Study problems: a nanobody against a substrate-binding protein

The target is an ABC transporter substrate-binding protein from an Actinomycetota bacterium; the sequence shown may be only one domain of it. Proteins of this family capture a small molecule and hand it to a membrane transporter.

Target sequence: MKAKIAAIVRTSRSRADGLSVYHELSPDFYSASTKSFVGKVYAALGLENIADAADSAGTGFPQLSAEYIVAAGPDLIVLADTVCCGQKPSTVASRPGWDRISAVRTGSIVRIHDSIASRWGPRLVSFFRAMSAALARL

The binder is a nanobody, a single antibody domain that reaches its target mainly through three loops, CDR1, CDR2 and CDR3. Residues are numbered sequentially along each chain, not by an antibody scheme.

Starting design: EVQLVESGGGQVETGGSLRLSCQASGSISRLSMLAWFRQRPGKEREFVATIYVRRGRKTYGSSVKGRFTISRDNAKSTVYLQMNSLKPEDTAVYYCYASRGGDESWGQGTQVTVSS

In silico complex, binder last:
Amino acid sequence: MKAKIAAIVRTSRSRADGLSVYHELSPDFYSASTKSFVGKVYAALGLENIADAADSAGTGFPQLSAEYIVAAGPDLIVLADTVCCGQKPSTVASRPGWDRISAVRTGSIVRIHDSIASRWGPRLVSFFRAMSAALARL
Amino acid sequence: EVQLVESGGGQVETGGSLRLSCQASGSISRLSMLAWFRQRPGKEREFVATIYVRRGRKTYGSSVKGRFTISRDNAKSTVYLQMNSLKPEDTAVYYCYASRGGDESWGQGTQVTVSS
């Protein structure tokens, strides 16, 4: 599993490097910074994690404001609140001001299963294949 | 790790202009995100503007859009914030921020005071 994710990272890095990502854990905008497991994989891809600037307490899971997310304008959105909380691309696009976000305009919204702690496994491999496909369209 | 030093802060009257500079210790062309944040009195730090280096895309906080412009000079390793039509609510400490893939740096901040 680890080797498969490393291969996806290697083949996708040139497309991902310098693009920005917002990882959504909940509809009240808890996120995963580079201090989290999934955030470290985003960093390996060279993605700019918008949660990092908001993680002064160093918890790995800062709460962002809607105003900041809209203004930062991430290139990718990852939804980890689909099962628990009914979030999907259409609900994101209908939030006030979110239609202006680059990821929303390009449809660059990827779902991850509502797993809080990700492990090296088939589900994580499938997620990063979906990320790779989304990055290819950018 | 890149070190960042802000300058250009000061006092200005409402309607005035200032240009902030942020000198980086290394090449800014290798970074991914260059940004300005500010902290107004009694408020939390808030986003002002960013350049995403690779694609050159600029974004702005809603309260400054149309008045502030972020730019850079790669040869001088410097990030700028041109602030026009300044208002008393723009009074804040302004911080330069830079990052690449989880490696981030903050400047020490520079005070901007807009008087009525």

In the starting model, CDR1 and CDR3 meet around the target's E48, a loop residue. The binder's S32 and S99 each hydrogen-bond to it, M33 lies against it, and the backbones of R100 and G101 also bond to it. R100 forms a salt bridge with the target's D17, though the target's R13, of like charge, is close by. CDR2 runs along another stretch: Y52 rests on S20 and bonds to the backbone of A72, R55 covers L19, R57 pairs with D75 and T59 bonds to the backbone of A71. Framework residues F37, F47 and W106 cover a greasy patch made by A53, Y68 and A71.

All structures and outcomes here are computed, not measured, and only experiments could confirm them. Each variant is compared with the parent, the best design so far.

1. Problem: M33 sits in CDR1. What does M33K do to the binder's predicted affinity for the target? Solution: It lowers it, by a large margin in the predictions. In the parent, M33 lies against the target's E48. With K33 the model finds no binding arrangement it can trust, so there are no new contacts to read. A likely reason is that lysine's charge is costly to bury where a greasy side chain sat, even with an acidic residue nearby. The parent stays the starting design.

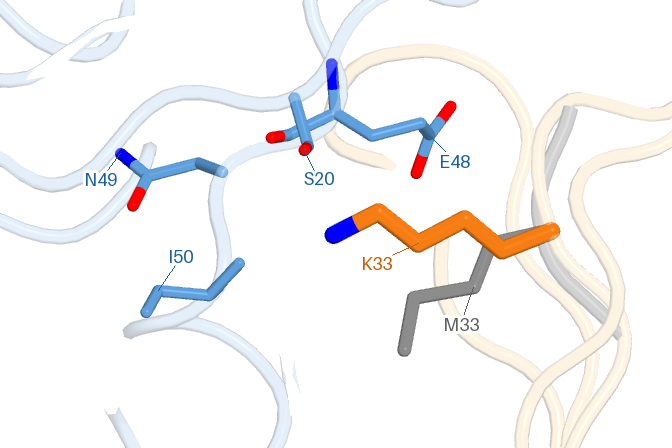
M33K, with the old side chain in gray, the new one in orange and target residues S20, E48, N49 and I50 in blue, laid onto the parent's pose. Throughout, dashed lines are the polar contacts of just the one model drawn; some don't hold up in repeat predictions, and the text doesn't count them.

2. Problem: Three swaps come together, R54K in CDR2 with S99V and R100N in CDR3. How is the predicted thermodynamic favourability of binding affected by R54K + S99V + R100N? Solution: It goes down, and the predicted drop is large. In the parent, R54 only grazes S14, D17 and G18, while S99 hydrogen-bonds to E48 and R100 holds D17 in a salt bridge. The variant has no dependable docked model. Valine cannot replace serine's hydrogen bond and asparagine cannot replace arginine's charge, which may explain the loss, but the trial cannot divide the blame among the three. The parent is unchanged.

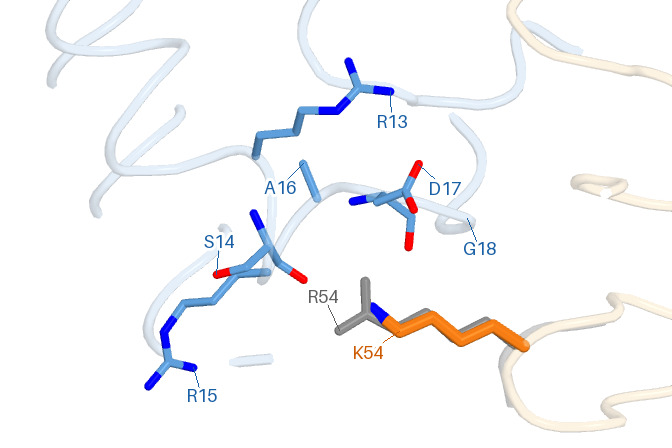
R54K laid onto the parent's pose, with target residues R13, S14, R15, A16, D17 and G18.

3. Problem: One swap falls in each CDR: S32E, R55Q and G101Y. Does S32E + R55Q + G101Y render the binder less effective at binding the target, as predicted? Solution: Yes, far less effective by prediction. The parent's S32 bonds to and touches E48, R55 covers L19, and the backbone of G101 bonds to E48. None of these can be traced in the variant, whose placement is unreliable. Glutamate would bring a second negative charge towards E48, a plausible source of repulsion, but nothing here separates its effect from those of the other two swaps. The parent stays as it was.

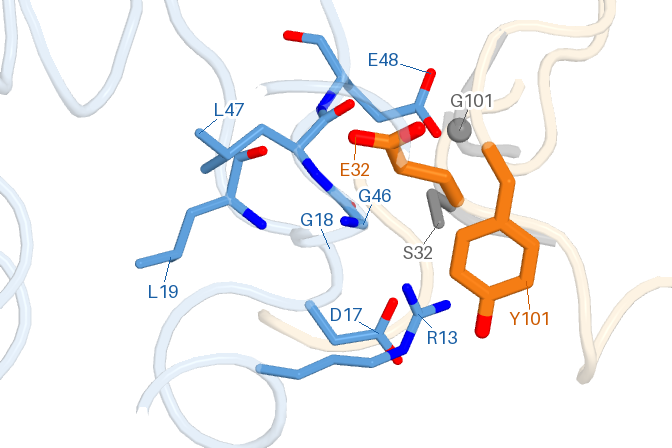
S32E and G101Y laid onto the parent's pose, with target residues R13, D17, G18, L19, G46, L47 and E48.

4. Problem: S32 is now swapped alone, for a residue that keeps the hydroxyl and adds a methyl group. Tell me if S32T compromises predicted binding. Solution: Yes, binding is predicted to be badly compromised. Serine's hydrogen bond to E48 and its contact there are no longer seen, because the model cannot place the variant with confidence. Threonine could in principle make the same bond, so the contacts do not explain why so small a change costs so much. The parent keeps S32.

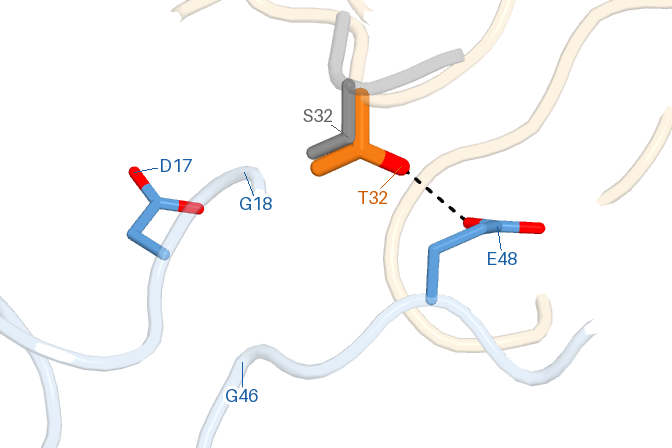
S32T, with target residues D17, G18, G46 and E48.

5. Problem: S99 sits in CDR3. Say whether S99H hurts or helps the binder's predicted binding to the target. Solution: It hurts, and the predicted harm is large. The parent's S99 hydrogen-bonds to E48. Histidine is also polar, yet the variant yields no trustworthy pose. The likeliest trouble is size, since histidine's ring is much bulkier than serine's short side chain. S99 stays in the parent.

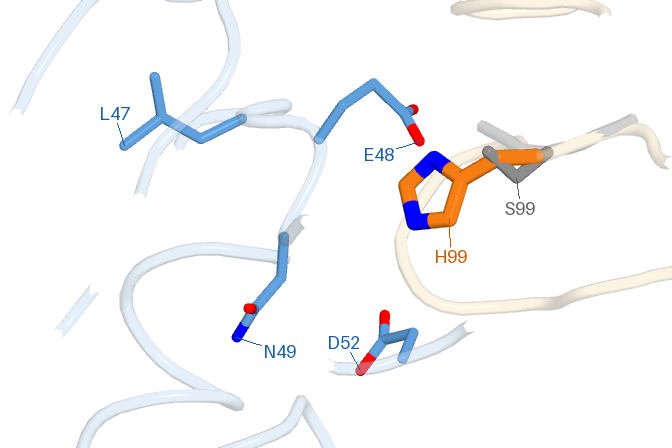
S99H laid onto the parent's pose, with target residues L47, E48, N49 and D52.

6. Problem: R55 sits in CDR2. What does R55Y do to the binder's predicted affinity for the target? Solution: It lowers it greatly, according to the model. R55 lies over L19 in the parent, and with Y55 the docking can no longer be modelled with confidence. Tyrosine could still cover a leucine, so the missing piece may be arginine's positive charge, which suits a neighbourhood containing the acidic D17 and D75. The parent retains R55.

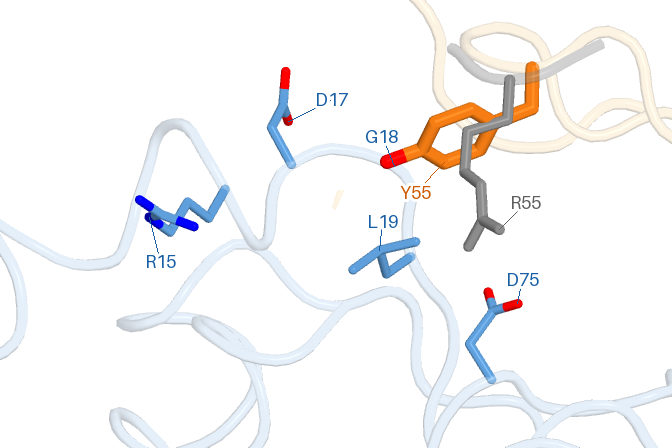
R55Y, with target residues R15, D17, G18, L19 and D75.

7. Problem: Position 99 is tried again with a smaller polar side chain than histidine. How is the predicted thermodynamic favourability of binding affected by S99N? Solution: It goes down, again by a large predicted margin. The serine's bond to E48 is not recovered in any pose the model supports. Asparagine can hydrogen-bond, so polarity alone does not seem to be enough; like histidine, it is larger than serine, and the space may be tight. The parent is still the starting design.

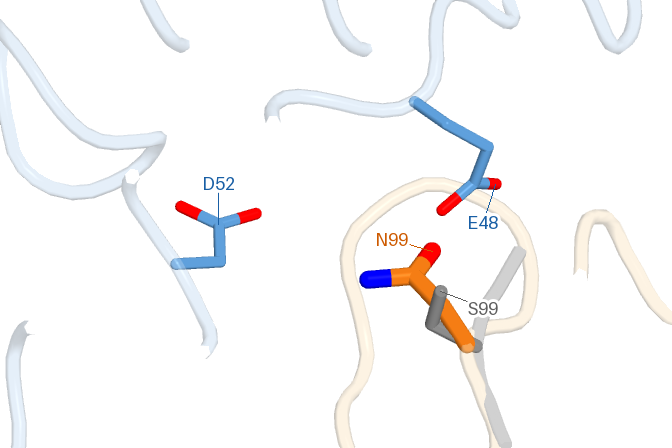
S99N laid onto the parent's pose, with target residues E48 and D52.

8. Problem: Back in CDR1, position 32 receives an amide side chain. Does S32N render the binder less effective at binding the target, as predicted? Solution: No, it is predicted to be more effective, a clear improvement. S32 bonds to and touches E48; N32 gives up that hydrogen bond but rests on both G18 and E48. Nearby, Y52 now also touches A72, and R54 touches G18. The longer, uncharged side chain probably helps by reaching more of the surface without setting a negative charge against E48. S32N is carried forward, and this variant becomes the parent.

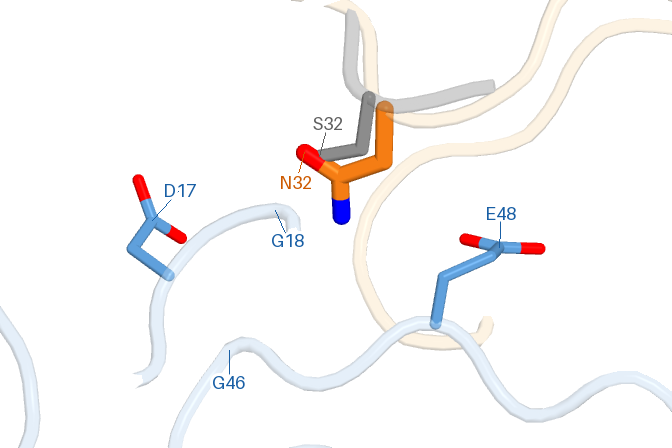
S32N, with target residues D17, G18, G46 and E48.

9. Problem: T59 lies in CDR2. Tell me if T59R compromises predicted binding. Solution: Yes, binding is predicted to be severely compromised. T59 makes one hydrogen bond, to the backbone of A71. R59 makes more contacts, bonding to the backbones of V70 and A71 and lying against A72 and G73, but the whole binder sits differently. Perhaps the long arginine needs room that only a shifted, poorer pose can give. The parent keeps T59 along with N32.

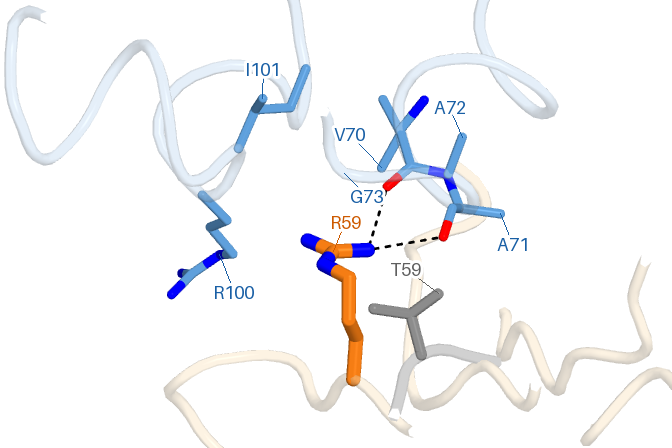
T59R, with target residues V70, A71, A72, G73, R100 and I101.

10. Problem: Y52, in CDR2, is swapped for a larger aromatic residue. Say whether Y52W hurts or helps the binder's predicted binding to the target. Solution: It hurts, with a large predicted loss. The parent's Y52 rests on S20 and A72 and hydrogen-bonds to the backbone of A72. The model has no firm placement for W52. Tryptophan keeps an aromatic face but lacks tyrosine's hydroxyl, so losing that bond is one plausible cause. Y52 remains.

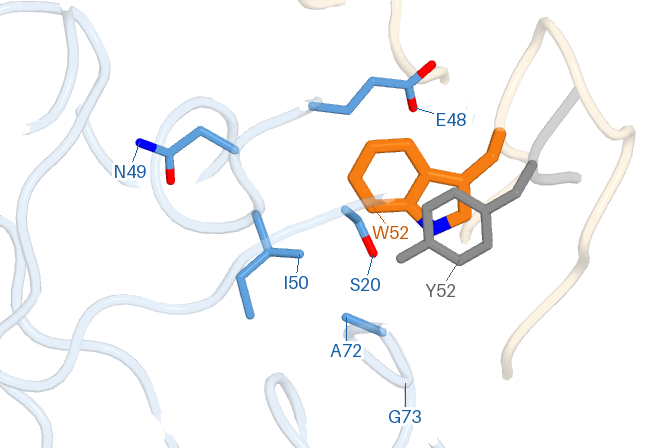
Y52W, with target residues S20, E48, N49, I50, A72 and G73.

11. Problem: Three swaps are made at once, Y52V in CDR2 with S99N and E104S in CDR3. What does Y52V + S99N + E104S do to the binder's predicted affinity for the target? Solution: It lowers it sharply, by prediction. The parent's Y52 contacts S20 and A72, S99 bonds to E48, and E104 comes only marginally near D52 and A53. The variant has no pose firm enough to interpret. S99N was already predicted to be harmful alone in the earlier parent, and valine offers neither an aromatic ring nor a hydroxyl, but the separate effects of Y52V and E104S stay unknown. None of the three is kept.

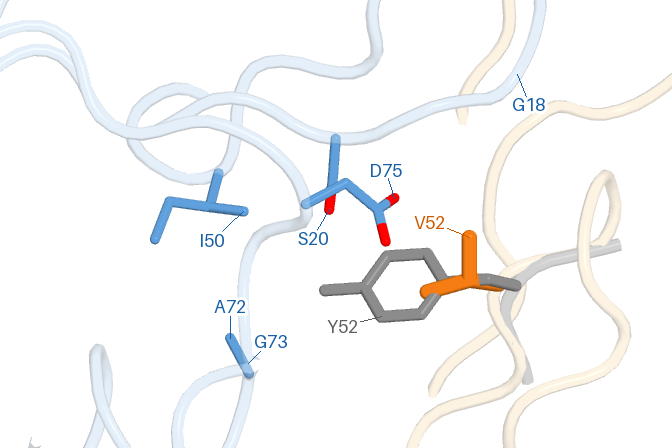
Y52V laid onto the parent's pose, with target residues G18, S20, I50, A72, G73 and D75.

12. Problem: E104, near the end of CDR3, has its charge reversed. How is the predicted thermodynamic favourability of binding affected by E104R? Solution: It goes up, a clear predicted gain. E104 has only slight contact with D52 and A53. R104 hydrogen-bonds to the backbones of D52 and D55 and lies against D52. The likely reason is charge: a negative side chain near acidic residues gives way to a positive one. E104R joins S32N in the new parent.

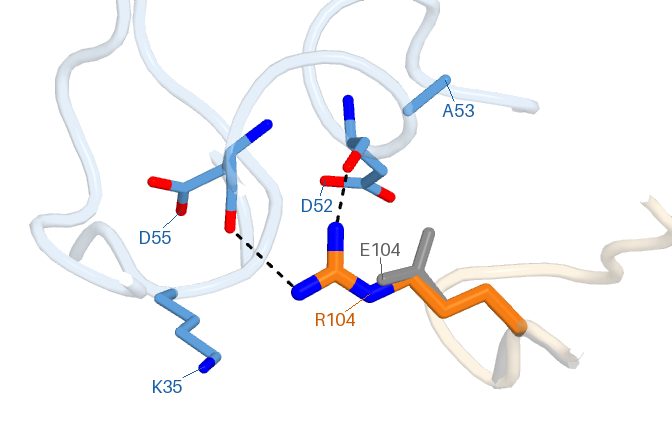
E104R, with target residues K35, D52, A53 and D55.

13. Problem: G56D and R57K in CDR2 are combined with G101A in CDR3. Does G56D + R57K + G101A render the binder less effective at binding the target, as predicted? Solution: No, it is predicted to be more effective, again clearly. K57 keeps R57's bond to the backbone of G73 and its salt bridge with D75, and adds a hydrogen bond to S102. A101 keeps the backbone bond to E48 and gains contact with A43 and G46. D56, like G56, has no steady contact with the target, and R54 loses its touch on D17. The added contacts at 57 and 101 may account for the gain, but the trial does not show which swap matters. All three are carried forward.

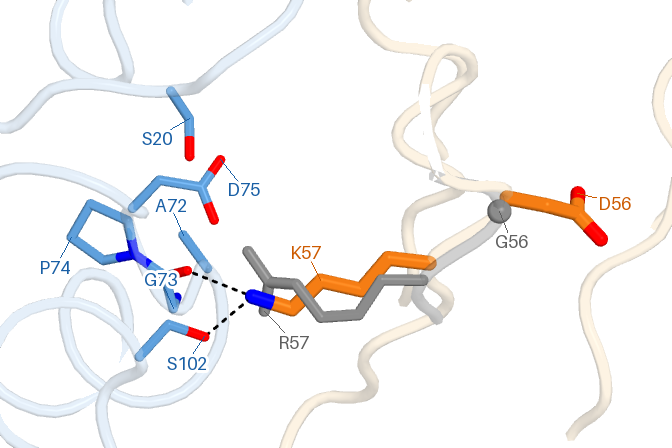
G56D and R57K, with target residues S20, A72, G73, P74, D75 and S102.

14. Problem: Position 99 now receives a branched, greasy side chain. Tell me if S99I compromises predicted binding. Solution: Yes, the predictions show binding heavily compromised. Serine's hydrogen bond to E48 has no counterpart, and the variant cannot be docked with any assurance. Isoleucine is both bulkier than serine and unable to make that bond, and either could be responsible. S99 stays.

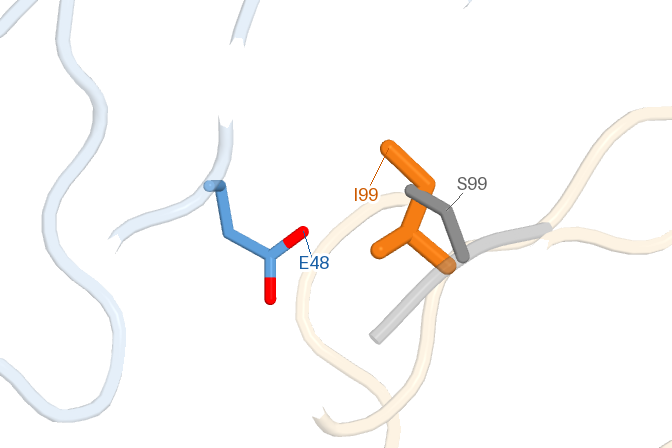
S99I, with target residue E48.

15. Problem: Y52 is swapped for a polar residue without a ring. Say whether Y52Q hurts or helps the binder's predicted binding to the target. Solution: It hurts, and the predicted loss is large. Q52 keeps the hydrogen bond to the backbone of A72 but loses the contact with S20 and A72. Elsewhere, N32 loses a bond to the backbone of G46, M33 its contact with E48, and R54 a bond to the backbone of R15. New contacts, including a salt bridge between R55 and D75, do not make up for this. The missing aromatic surface is the probable cause. The parent keeps Y52.

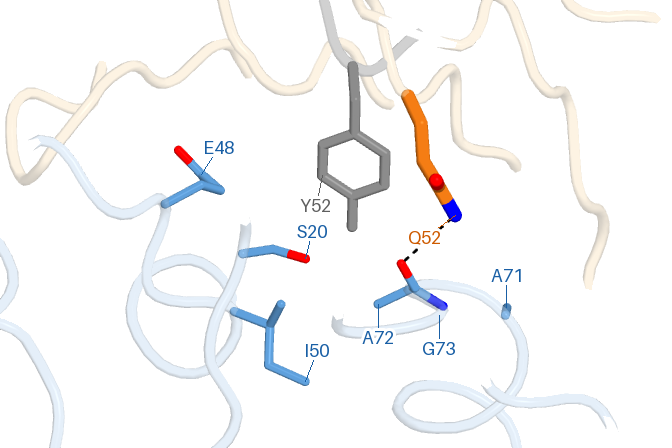
Y52Q, with target residues S20, E48, I50, A71, A72 and G73.

The best design overall is therefore the parent from problem 13, carrying S32N, G56D, R57K, G101A and E104R. It is predicted to bind far better than the starting design, and its modelled interface is confident.

Final design: EVQLVESGGGQVETGGSLRLSCQASGSISRLNMLAWFRQRPGKEREFVATIYVRRDKKTYGSSVKGRFTISRDNAKSTVYLQMNSLKPEDTAVYYCYASRAGDRSWGQGTQVTVSS

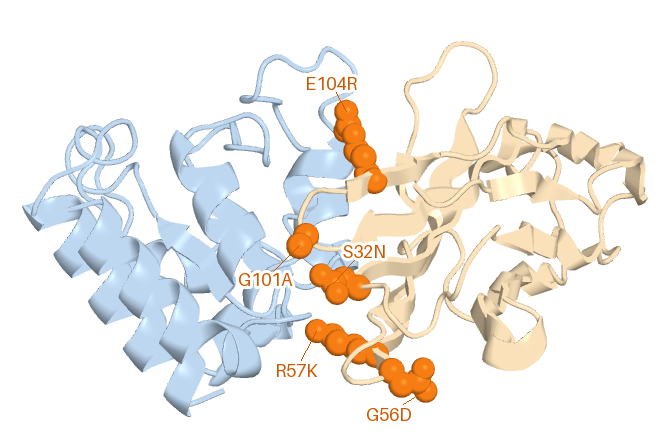
The whole final complex, with the target in pale blue, the binder in pale orange and the side chains that differ from the start as orange spheres.

What this target wants from a binder

The predictions favor a close fit around E48. Position 99 should stay serine: histidine, asparagine and isoleucine each fail alone, and valine fails in company. All are larger, so bulk is the thing to avoid. Position 32 favors asparagine; serine is workable, threonine does badly, and glutamate appears only in a failed trio. Position 33 favors greasy methionine over charged lysine. Position 101 accepts glycine or alanine, while the one large residue tried there, tyrosine, fails alongside other swaps.

Along CDR2, position 52 needs tyrosine's ring and hydroxyl together: tryptophan keeps only the ring, glutamine keeps only a hydrogen bond, and both lose heavily. Position 59 favors compact threonine over arginine. Positive charge suits the acidic stretches of the target. Arginine is favored at 55, and either arginine or lysine can pair with D75 from position 57. Arginine at 104 answers D52 and D55, where glutamate is the poorer choice. R100 pairs with D17, though its importance is tested only within a group.

F37, F47 and W106 cover the greasy patch around A53, Y68 and A71. They are never varied, so keeping them is the cautious choice, not a tested lesson. Finally, more contacts do not guarantee a better prediction: T59R gains several, yet fares far worse.